# Mutating a minibinder against a bacterial iron dependent repressor protein

The target was a bacterial protein containing an iron dependent repressor metal binding and dimerisation domain.

Target sequence: MSNEVWKEFAAHEVTHSVAHYLTTIQELRQVKGYAILKDVADGLQVTKGSVSVQIKNLKERGLVTEIDRHHLCLTEDGEKVAMQVVYNREVVTTFFHKVLGLDPESAEIDACKIEHLLSHEASEKLLGLVQLLSQDEPVVASFLKKFNSFKVTCPEHENCDVCEDVCLEGQ

Starting binder sequence: MKLTKKEVEELFDKAIEKYKKAKIKSPSIQKMILSNLIYFKVLIVAFMKDEEVDEFDLRRVGRLFNYLKFYIKEKKQ

Modelled complex:
């Protein structure tokens, strides 16, 4: 059981790393017109050896290719992954900041942590919810008033002896 | 730099029309860019109640448009 959970966390870190490599390569090509291994290493604040290993992996997956011998470029599949990551980031950032009320920096940081995890369908549903909640309608205003004043309740709060140190009630 | 809600909407509309006319070799990439522009417009404009765009949304608009400029220049070849 613990080994399964650890393997799942490790897979998440690899997936998170993949998202950052792809978006970094894309941004470098946007800003400089090219992306080389050194610039990726500098941008991600990791060693050139680590970048070399991960770039080899991304090439084997068909997400990255080289042009002009040493310039990194995204394949069509790599571009689609990067664009999906950016789309997810913007949807989640807006939800965290505009709906949940997180400050802008916290919203962006937390969105960055989960942007690679959402399916396109989940992001579209979340976009729809965000758009609905932005409408100037009486039912939305009533919901948001209730939501913003709502406090998490525990059904066992009077006799609870389970979550003594981290009880969600009263947060 | 200060933008109004209408000016942000116009920026997205101009970008959408520009990408519709762009000769991008990959039809699926072009479709994805257009889809993202449409959804970003919806997402960013949804909470704009004031005529002036706040700093958070202005930075997001700037980042998104910088991210997209690359595709126009590189795909025109």
């Amino acid at each position: 059981m613990s080994n399964e959970v650890w393997k799942e966390f490790a897979a998440h870190e690899v997936t998170h790393s993949v998202a950052h490599y792809l978006t970094t390569i894309q941004e470098l090509r946007q800003v400089k017109g090219y992306a080389i291994l050194k610039d990726v290493a500098d941008g991600l604040q990791v060693t050139k050896g680590s970048v070399s290993v991960q770039i080899k992996n991304l090439k084997e997956r068909g997400l990255v290719t080289e042009i002009d011998r040493h310039h990194l470029c995204l394949t069509e599949d790599g571009e689609k992954v990067a664009m999906q990551v950016v789309y997810n980031r913007e949807v989640v950032t807006t939800f965290f900041h505009k709906v949940l009320g997180l400050d802008p920096e916290s919203a962006e940081i937390d969105a960055c942590k989960i942007e690679h995890l959402l399916s396109h369908e989940a992001s579209e549903k979340l976009l729809g919810l965000v758009q609905l909640l932005s409408q100037d309608e009486p039912v939305v205003a009533s919901f948001l008033k209730k939501f913003n004043s709502f406090k998490v309740t525990c059904p066992e709060h009077e006799n609870c002896d389970v979550c003594e140190d981290v009880c969600l009630e009263g947060q | 730099m200060k933008l109004t809600k209408k000016e942000v909407e116009e920026l997205f509309d101009k970008a959408i029309e520009k990408y519709k006319k762009a000769k991008i070799k990959s039809p699926s990439i072009q479709k994805m860019i257009l889809s993202n522009l449409i959804y970003f417009k919806v997402l960013i404009v949804a909470f704009m109640k004031d005529e002036e765009v706040d700093e958070f949304d202005l930075r997001r608009v700037g980042r998104l448009f910088n991210y997209l400029k690359f595709y126009i220049k590189e795909k025109k070849q």

All structures, and the direction of every change in binding, were computed predictions that no measurement confirmed.

## Tyrosine 39 to alanine

The first mutant changed tyrosine 39 to alanine in the binder's second helix, removing a ring that lay against the target's Tyr87 and Leu127. The mutation was expected to help, and this mutant became the working design. Ala39 touched only Tyr87, while the binder's Asn36 now met that ring and hydrogen bonded to its backbone. The smaller side chain probably let the helix settle more comfortably, although the binder's Ser28 lost its hydrogen bonds to the target.

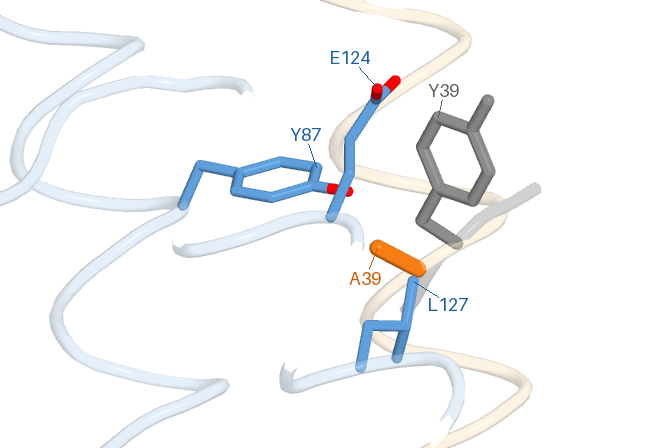
Tyrosine 39 (gray) to alanine (orange), with the target's Tyr87, Glu124 and Leu127 (blue). Each close-up shows one of several predicted models, with close polar atoms joined by dashes; some don't hold up in repeat predictions, and the text doesn't count them.

## Lysine 69 to asparagine

In the binder's third helix, changing lysine 69 to asparagine shortened a side chain that only grazed the target's Gln30. Little difference was expected, so the working design stood. Asn69 made no lasting contact, which suggested that this position contributed little.

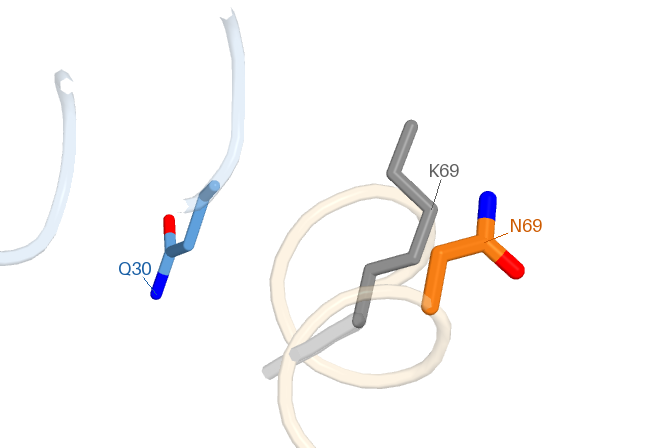
Lysine 69 to asparagine, near the target's Gln30.

## Leucine 43 to phenylalanine

Mutating leucine 43 to phenylalanine enlarged a second-helix residue nestled among the target's Glu90, Val91, Thr94 and Leu127. This was expected to hurt, and leucine stayed. Phe43 reached the same neighbours, but the binder's Asn36 lost its hold on the target's Tyr87. A rigid ring may have been too bulky for a site that leucine already filled.

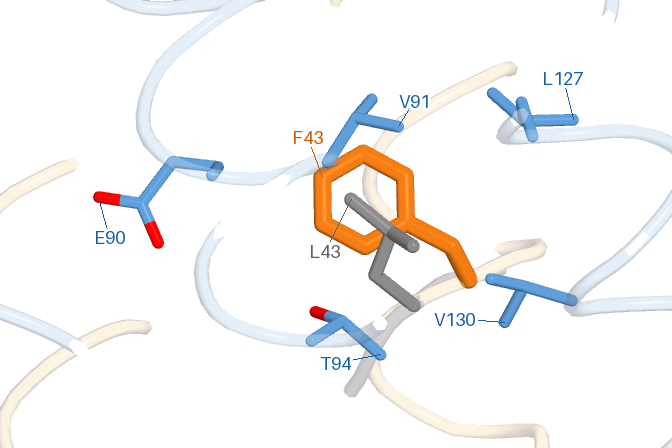
Leucine 43 to phenylalanine, among the target's Glu90, Val91, Thr94, Leu127 and Val130.

## Serine 26 to asparagine, leucine 43 to arginine, tyrosine 71 to histidine

This mutant combined serine 26 to asparagine, leucine 43 to arginine and tyrosine 71 to histidine. The loop serine had hydrogen bonded to the target's Glu76, and the leucine had occupied its largely nonpolar site. The third-helix tyrosine had hydrogen bonded to the target's Gln26 and leaned on Glu79.

Together they were expected to hurt greatly and were dropped. The binder could not be placed reliably, leaving its contacts unknown. Burying arginine's charge was a plausible cost, but its effect could not be separated from the others.

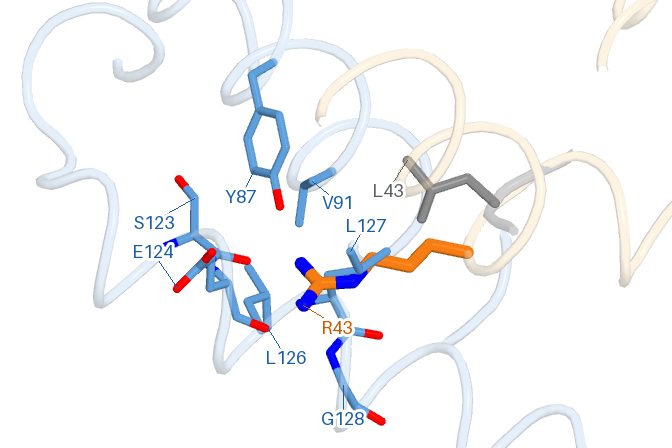
Leucine 43 to arginine, overlaid on the earlier pose near the target's Tyr87, Val91, Glu124 and Leu127.

## Asparagine 66 to aspartate

Changing asparagine 66 to aspartate put a negative charge on the third helix, where the amide had brushed the target's Gln30. Expected to help, the mutation entered the working design. Asp66 remained just as marginal to the interface, and the contacts did not explain the gain.

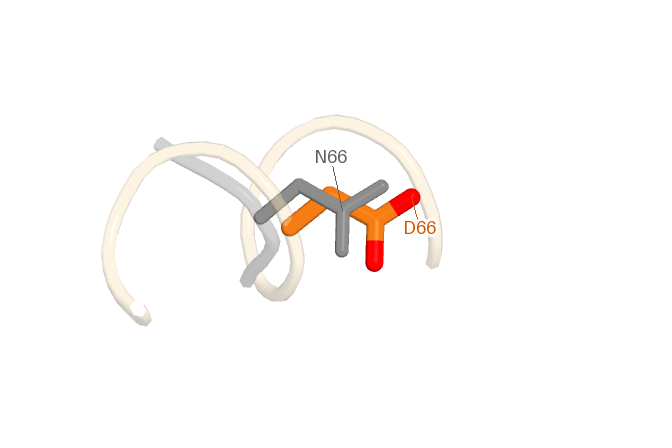
Asparagine 66 to aspartate, with no target residue close enough to draw.

## Serine 35 to lysine, phenylalanine 47 to tyrosine, phenylalanine 70 to isoleucine

Serine 35 to lysine and phenylalanine 47 to tyrosine, in the second helix, accompanied phenylalanine 70 to isoleucine in the third. On the target, the serine had skimmed Tyr87, the ring at 47 had covered Thr94, Lys98, Val130 and Ser134, and the ring at 70 had met Gln26, Arg29 and Gln30.

The combination was expected to hurt and was set aside. Lys35 reached the target's His120 and formed a salt bridge with Glu124, and Tyr47 hydrogen bonded to the target's Val130 backbone. Ile70, however, lost the target's Arg29. Lost packing may have outweighed the polar gains, though this mutant alone could not show that.

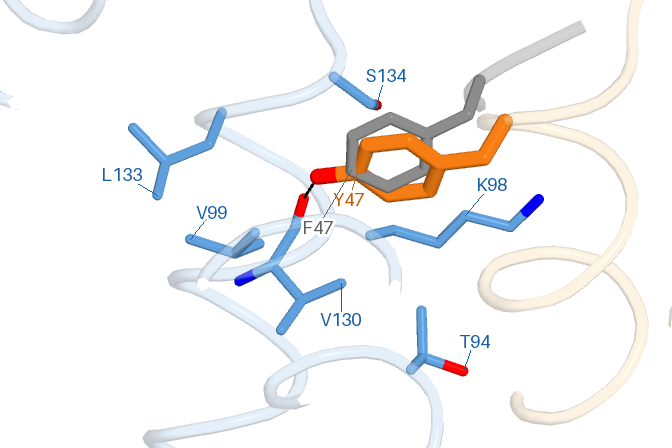
Phenylalanine 47 to tyrosine, beside the target's Thr94, Lys98, Val130 and Ser134.

## Serine 26 to aspartate, leucine 64 to phenylalanine, tyrosine 71 to alanine

Next came serine 26 to aspartate, leucine 64 to phenylalanine and tyrosine 71 to alanine. The serine had hydrogen bonded to the target's Glu76, the third-helix leucine had scarcely reached its Val86, and the tyrosine had engaged its Gln26, Glu79 and Met83.

These mutations were expected to hurt severely, and none was kept. Asp26 paired with the target's Lys80 but sat near the negative Glu76. Phe64 added no contact, and Ala71 no longer touched the target steadily. Charge repulsion and the missing ring were both plausible causes.

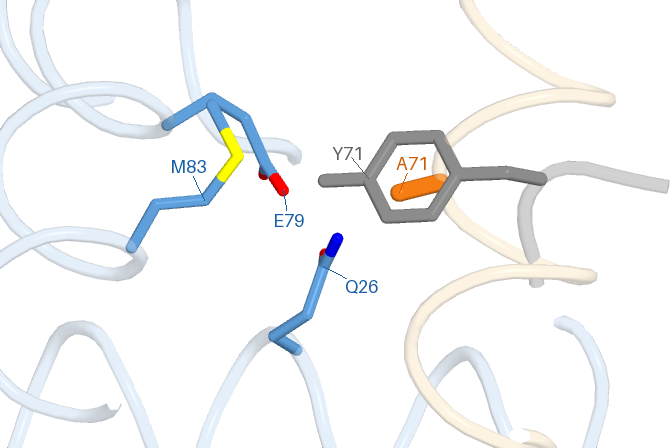
Tyrosine 71 to alanine, with the target's Gln26, Glu79 and Met83.

## Phenylalanine 47 to glutamate, aspartate 54 to tyrosine, arginine 60 to histidine

Another mutant joined phenylalanine 47 to glutamate with aspartate 54 to tyrosine and arginine 60 to histidine. The phenylalanine had covered the patch around the target's Val130, and the loop aspartate had paired with its Lys98. The third-helix arginine had formed a salt bridge with the target's Glu90 and hydrogen bonds to that residue's backbone and to Thr94.

The set was expected to hurt, leaving the working design unchanged. Glu47 lost the target's Val130 and Ser134, Tyr54 found no stable partner, and His60 hydrogen bonded to the target's Glu90 and Thr94 without a salt bridge. Reduced packing or lost charge pairing could have been responsible.

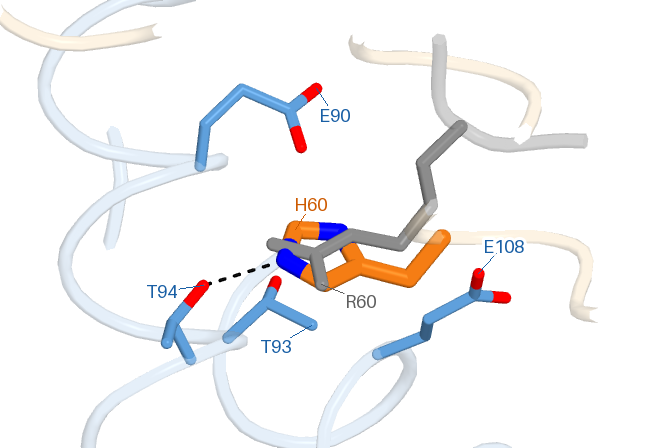
Arginine 60 to histidine, with the target's Glu90, Thr93, Thr94 and Glu108.

## Phenylalanine 70 to isoleucine

Phenylalanine 70 to isoleucine was then tried alone, replacing the ring that rested on the target's Gln26, Arg29 and Gln30. It was expected to hurt and was not adopted. Of those partners, Ile70 retained only Gln30. A broad ring apparently spanned these long polar side chains better than a compact, branched group.

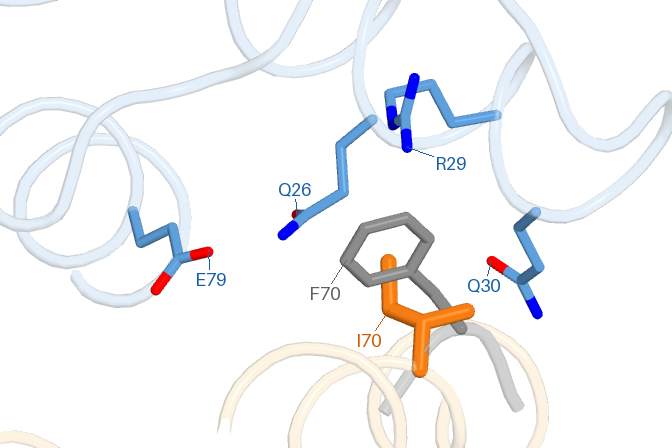
Phenylalanine 70 to isoleucine, facing the target's Gln26, Arg29 and Gln30.

## Serine 35 to lysine

Serine 35 to lysine, also on its own, lengthened a residue in faint contact with the target's Tyr87. It was expected neither to help nor to hurt, and serine remained. Lys35 formed a salt bridge with the target's Glu124, but the attraction may only have repaid the cost of shedding water and ordering a flexible chain.

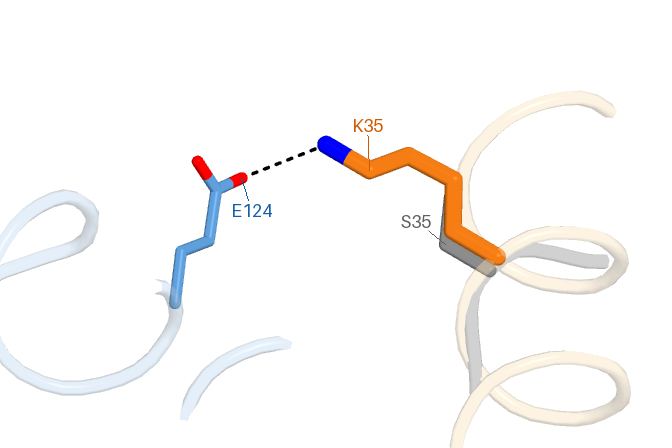
Serine 35 to lysine, with the target's Glu124.

## Arginine 63 to histidine

The mutation of arginine 63 to histidine replaced a third-helix residue that formed a salt bridge with the target's Glu108. Histidine was expected to hurt, so arginine was retained. His63 merely brushed the target's Glu27. Shorter and mostly uncharged, it probably lacked both the reach and the charge to engage Glu108.

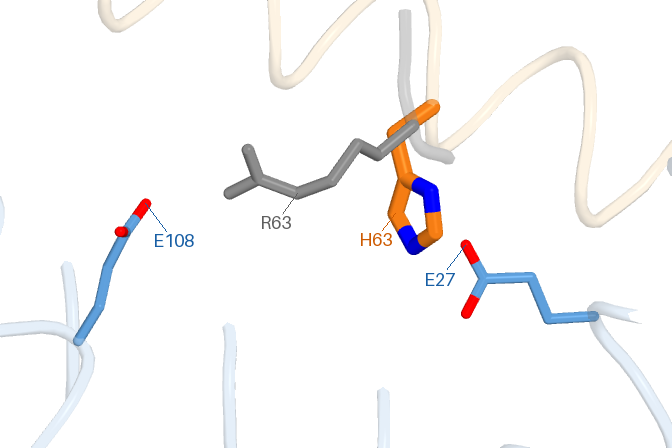
Arginine 63 to histidine, with the target's Glu27 and Glu108.

## Phenylalanine 40 to leucine, phenylalanine 47 to tyrosine, aspartate 66 to asparagine

Here phenylalanine 40 to leucine and phenylalanine 47 to tyrosine, both in the second helix, came with the reversal of aspartate 66 to asparagine. Phe40 had rested on the target's Glu90, Phe47 had covered the patch from its Thr94 to Ser134, and Asp66 had hardly touched its Gln30.

The combination was expected to help, and all three mutations passed into the working design. Leu40 and Asn66 kept their predecessors' contacts. Tyr47 preserved the ring's packing and added a hydrogen bond to the target's Val130 backbone, while the binder's Asp57 lost its salt bridge to the target's Lys98. The new bond may have contributed, but tyrosine had also appeared in an unfavorable combination, and no mutation could take sole credit.

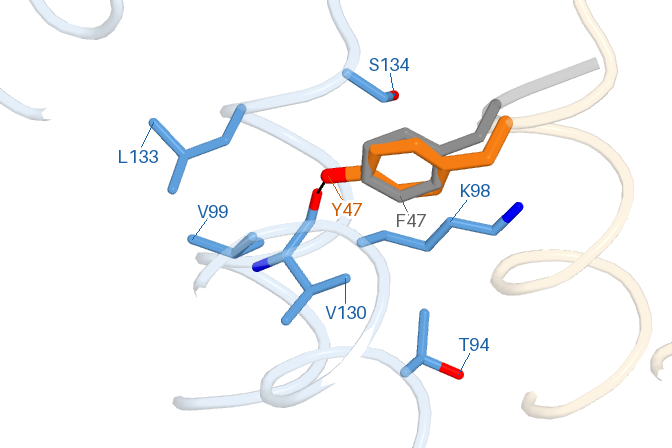
Phenylalanine 47 to tyrosine, among the target's Thr94, Lys98, Val130 and Ser134.

## Phenylalanine 56 to tyrosine

Changing phenylalanine 56 to tyrosine added a hydroxyl to a third-helix ring seated against the target's Thr93, His97, Pro104 and Glu108. The addition was expected to hurt greatly and was discarded. Tyr56 lost Thr93, and the binder's distant Asn36 lost its hydrogen bonds to the target's backbone. The site may have had little room for a polar group, forcing the binder to shift.

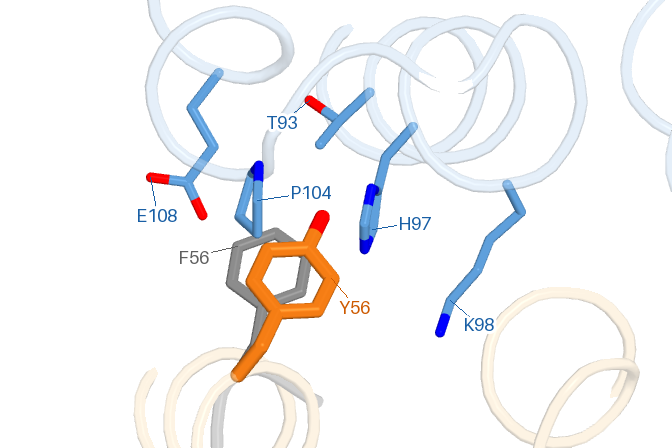
Phenylalanine 56 to tyrosine, with the target's Thr93, His97, Pro104 and Glu108.

## Tyrosine 47 to glutamate

Tyrosine 47 to glutamate exchanged the ring lying across the target's Thr94, Lys98, Val130 and Ser134 for an acid. This was expected to hurt substantially, and tyrosine stayed. Glu47 kept only a glancing contact with Ser134 and made no bond to the Val130 backbone. The partly nonpolar patch seemed to need aromatic coverage, and a restored salt bridge from the binder's Asp57 to the target's Lys98 did not compensate.

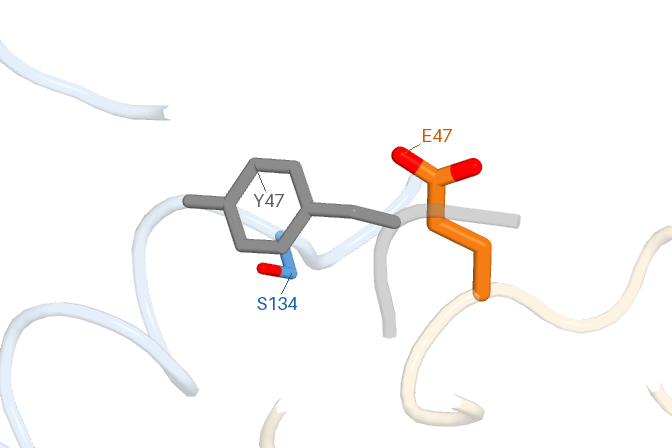
Tyrosine 47 to glutamate near the target's Ser134, with the old binder overlaid on the new pose.

## Alanine 39 to arginine, aspartate 57 to asparagine, phenylalanine 70 to histidine

This mutant carried alanine 39 to arginine, aspartate 57 to asparagine and phenylalanine 70 to histidine. On the target, the alanine had touched Tyr87, the third-helix aspartate had grazed Lys98, and the phenylalanine had spanned Gln26, Arg29 and Gln30.

Expected to hurt severely, the trio was not carried forward. Arg39 reached the target's Leu127 and paired with Glu124, but the binder's Asn36 lost the target's Met83 and Tyr87. Asn57 had no stable contact, and His70 held only the target's Arg29. Crowding at 39 and thinner packing at 70 were both possible explanations.

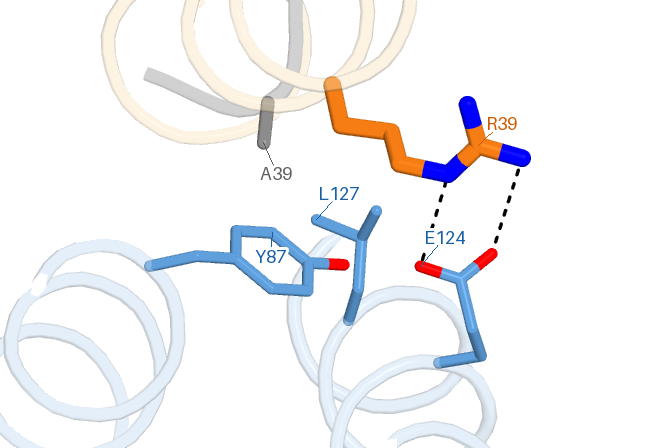
Alanine 39 to arginine, with the target's Tyr87, Glu124 and Leu127.

## Alanine 39 to threonine

Mutating alanine 39 to threonine placed a branched side chain where a methyl group had met the target's Tyr87. The change was expected to hurt, and alanine was kept. Thr39 touched the target's Leu127 as well as Tyr87, as the original tyrosine had. Extra bulk again seemed unhelpful, and threonine's lower preference for helices may have added a cost.

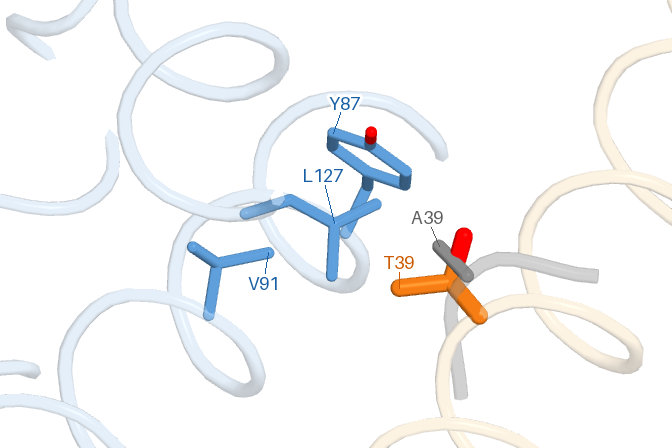
Alanine 39 to threonine, with the target's Tyr87, Val91 and Leu127.

## Phenylalanine 56 to arginine

Phenylalanine 56 to arginine put a charged chain in place of the ring against the target's Thr93, His97, Pro104 and Glu108. It was expected to hurt, so the working design stood. Arg56 kept Pro104 and formed a salt bridge with Glu108 but gave up Thr93 and His97. Because the binder's Arg63 lost its own bridge to Glu108, the mutant apparently sacrificed packing only to swap that residue's partner.

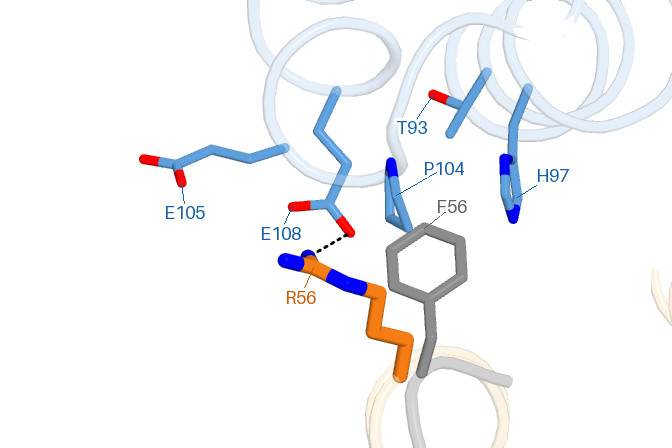
Phenylalanine 56 to arginine, with the target's Thr93, His97, Pro104 and Glu108.

## The resulting design and the target's preferences

The best design carried tyrosine 39 to alanine, phenylalanine 40 to leucine and phenylalanine 47 to tyrosine, with position 66 back at asparagine. It was predicted to bind far better than the starting design, and its interface was modelled with confidence.

Final binder sequence: MKLTKKEVEELFDKAIEKYKKAKIKSPSIQKMILSNLIALKVLIVAYMKDEEVDEFDLRRVGRLFNYLKFYIKEKKQ

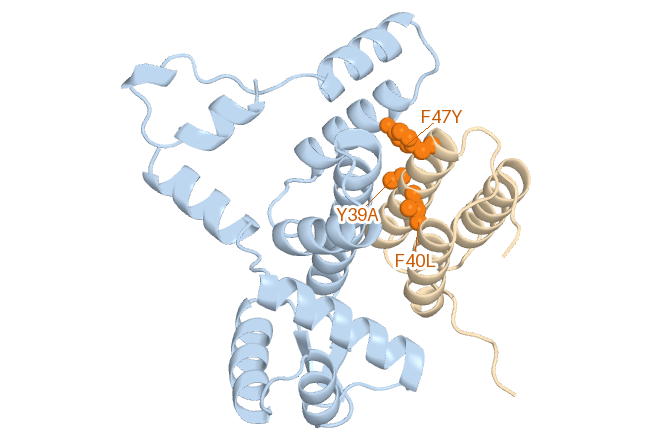
The final complex, with the target pale blue, the binder pale orange and side chains that differ from the start as orange spheres.

Along the binder's second helix, the predictions favored a small residue at 39, leaving Asn36 free to reach the target's backbone at Met83 and Tyr87. They favored leucine over phenylalanine at 43, against the target's Val91 and Leu127, and an aromatic ring at 47, over its Val130. Tyr47 and Leu40 were preferred to the original phenylalanines only as part of a combination.

Along the third helix, they favored phenylalanine at 56, against the target's His97 and Pro104, and at 70, across its Gln26, Arg29 and Gln30. Arginine suited 63, opposite the target's Glu108. The binder's Arg60, Tyr71 and loop residue Ser26 also appeared worth keeping for their polar bonds, although they were changed only in groups.

The predictions argued against bulk at 39 or 43, an acid at 47, a hydroxyl or positive charge at 56, and loss of the ring at 70. No mutant whose new side chain formed a salt bridge was expected to help, so well-fitted packing seemed the more dependable way to engage this surface.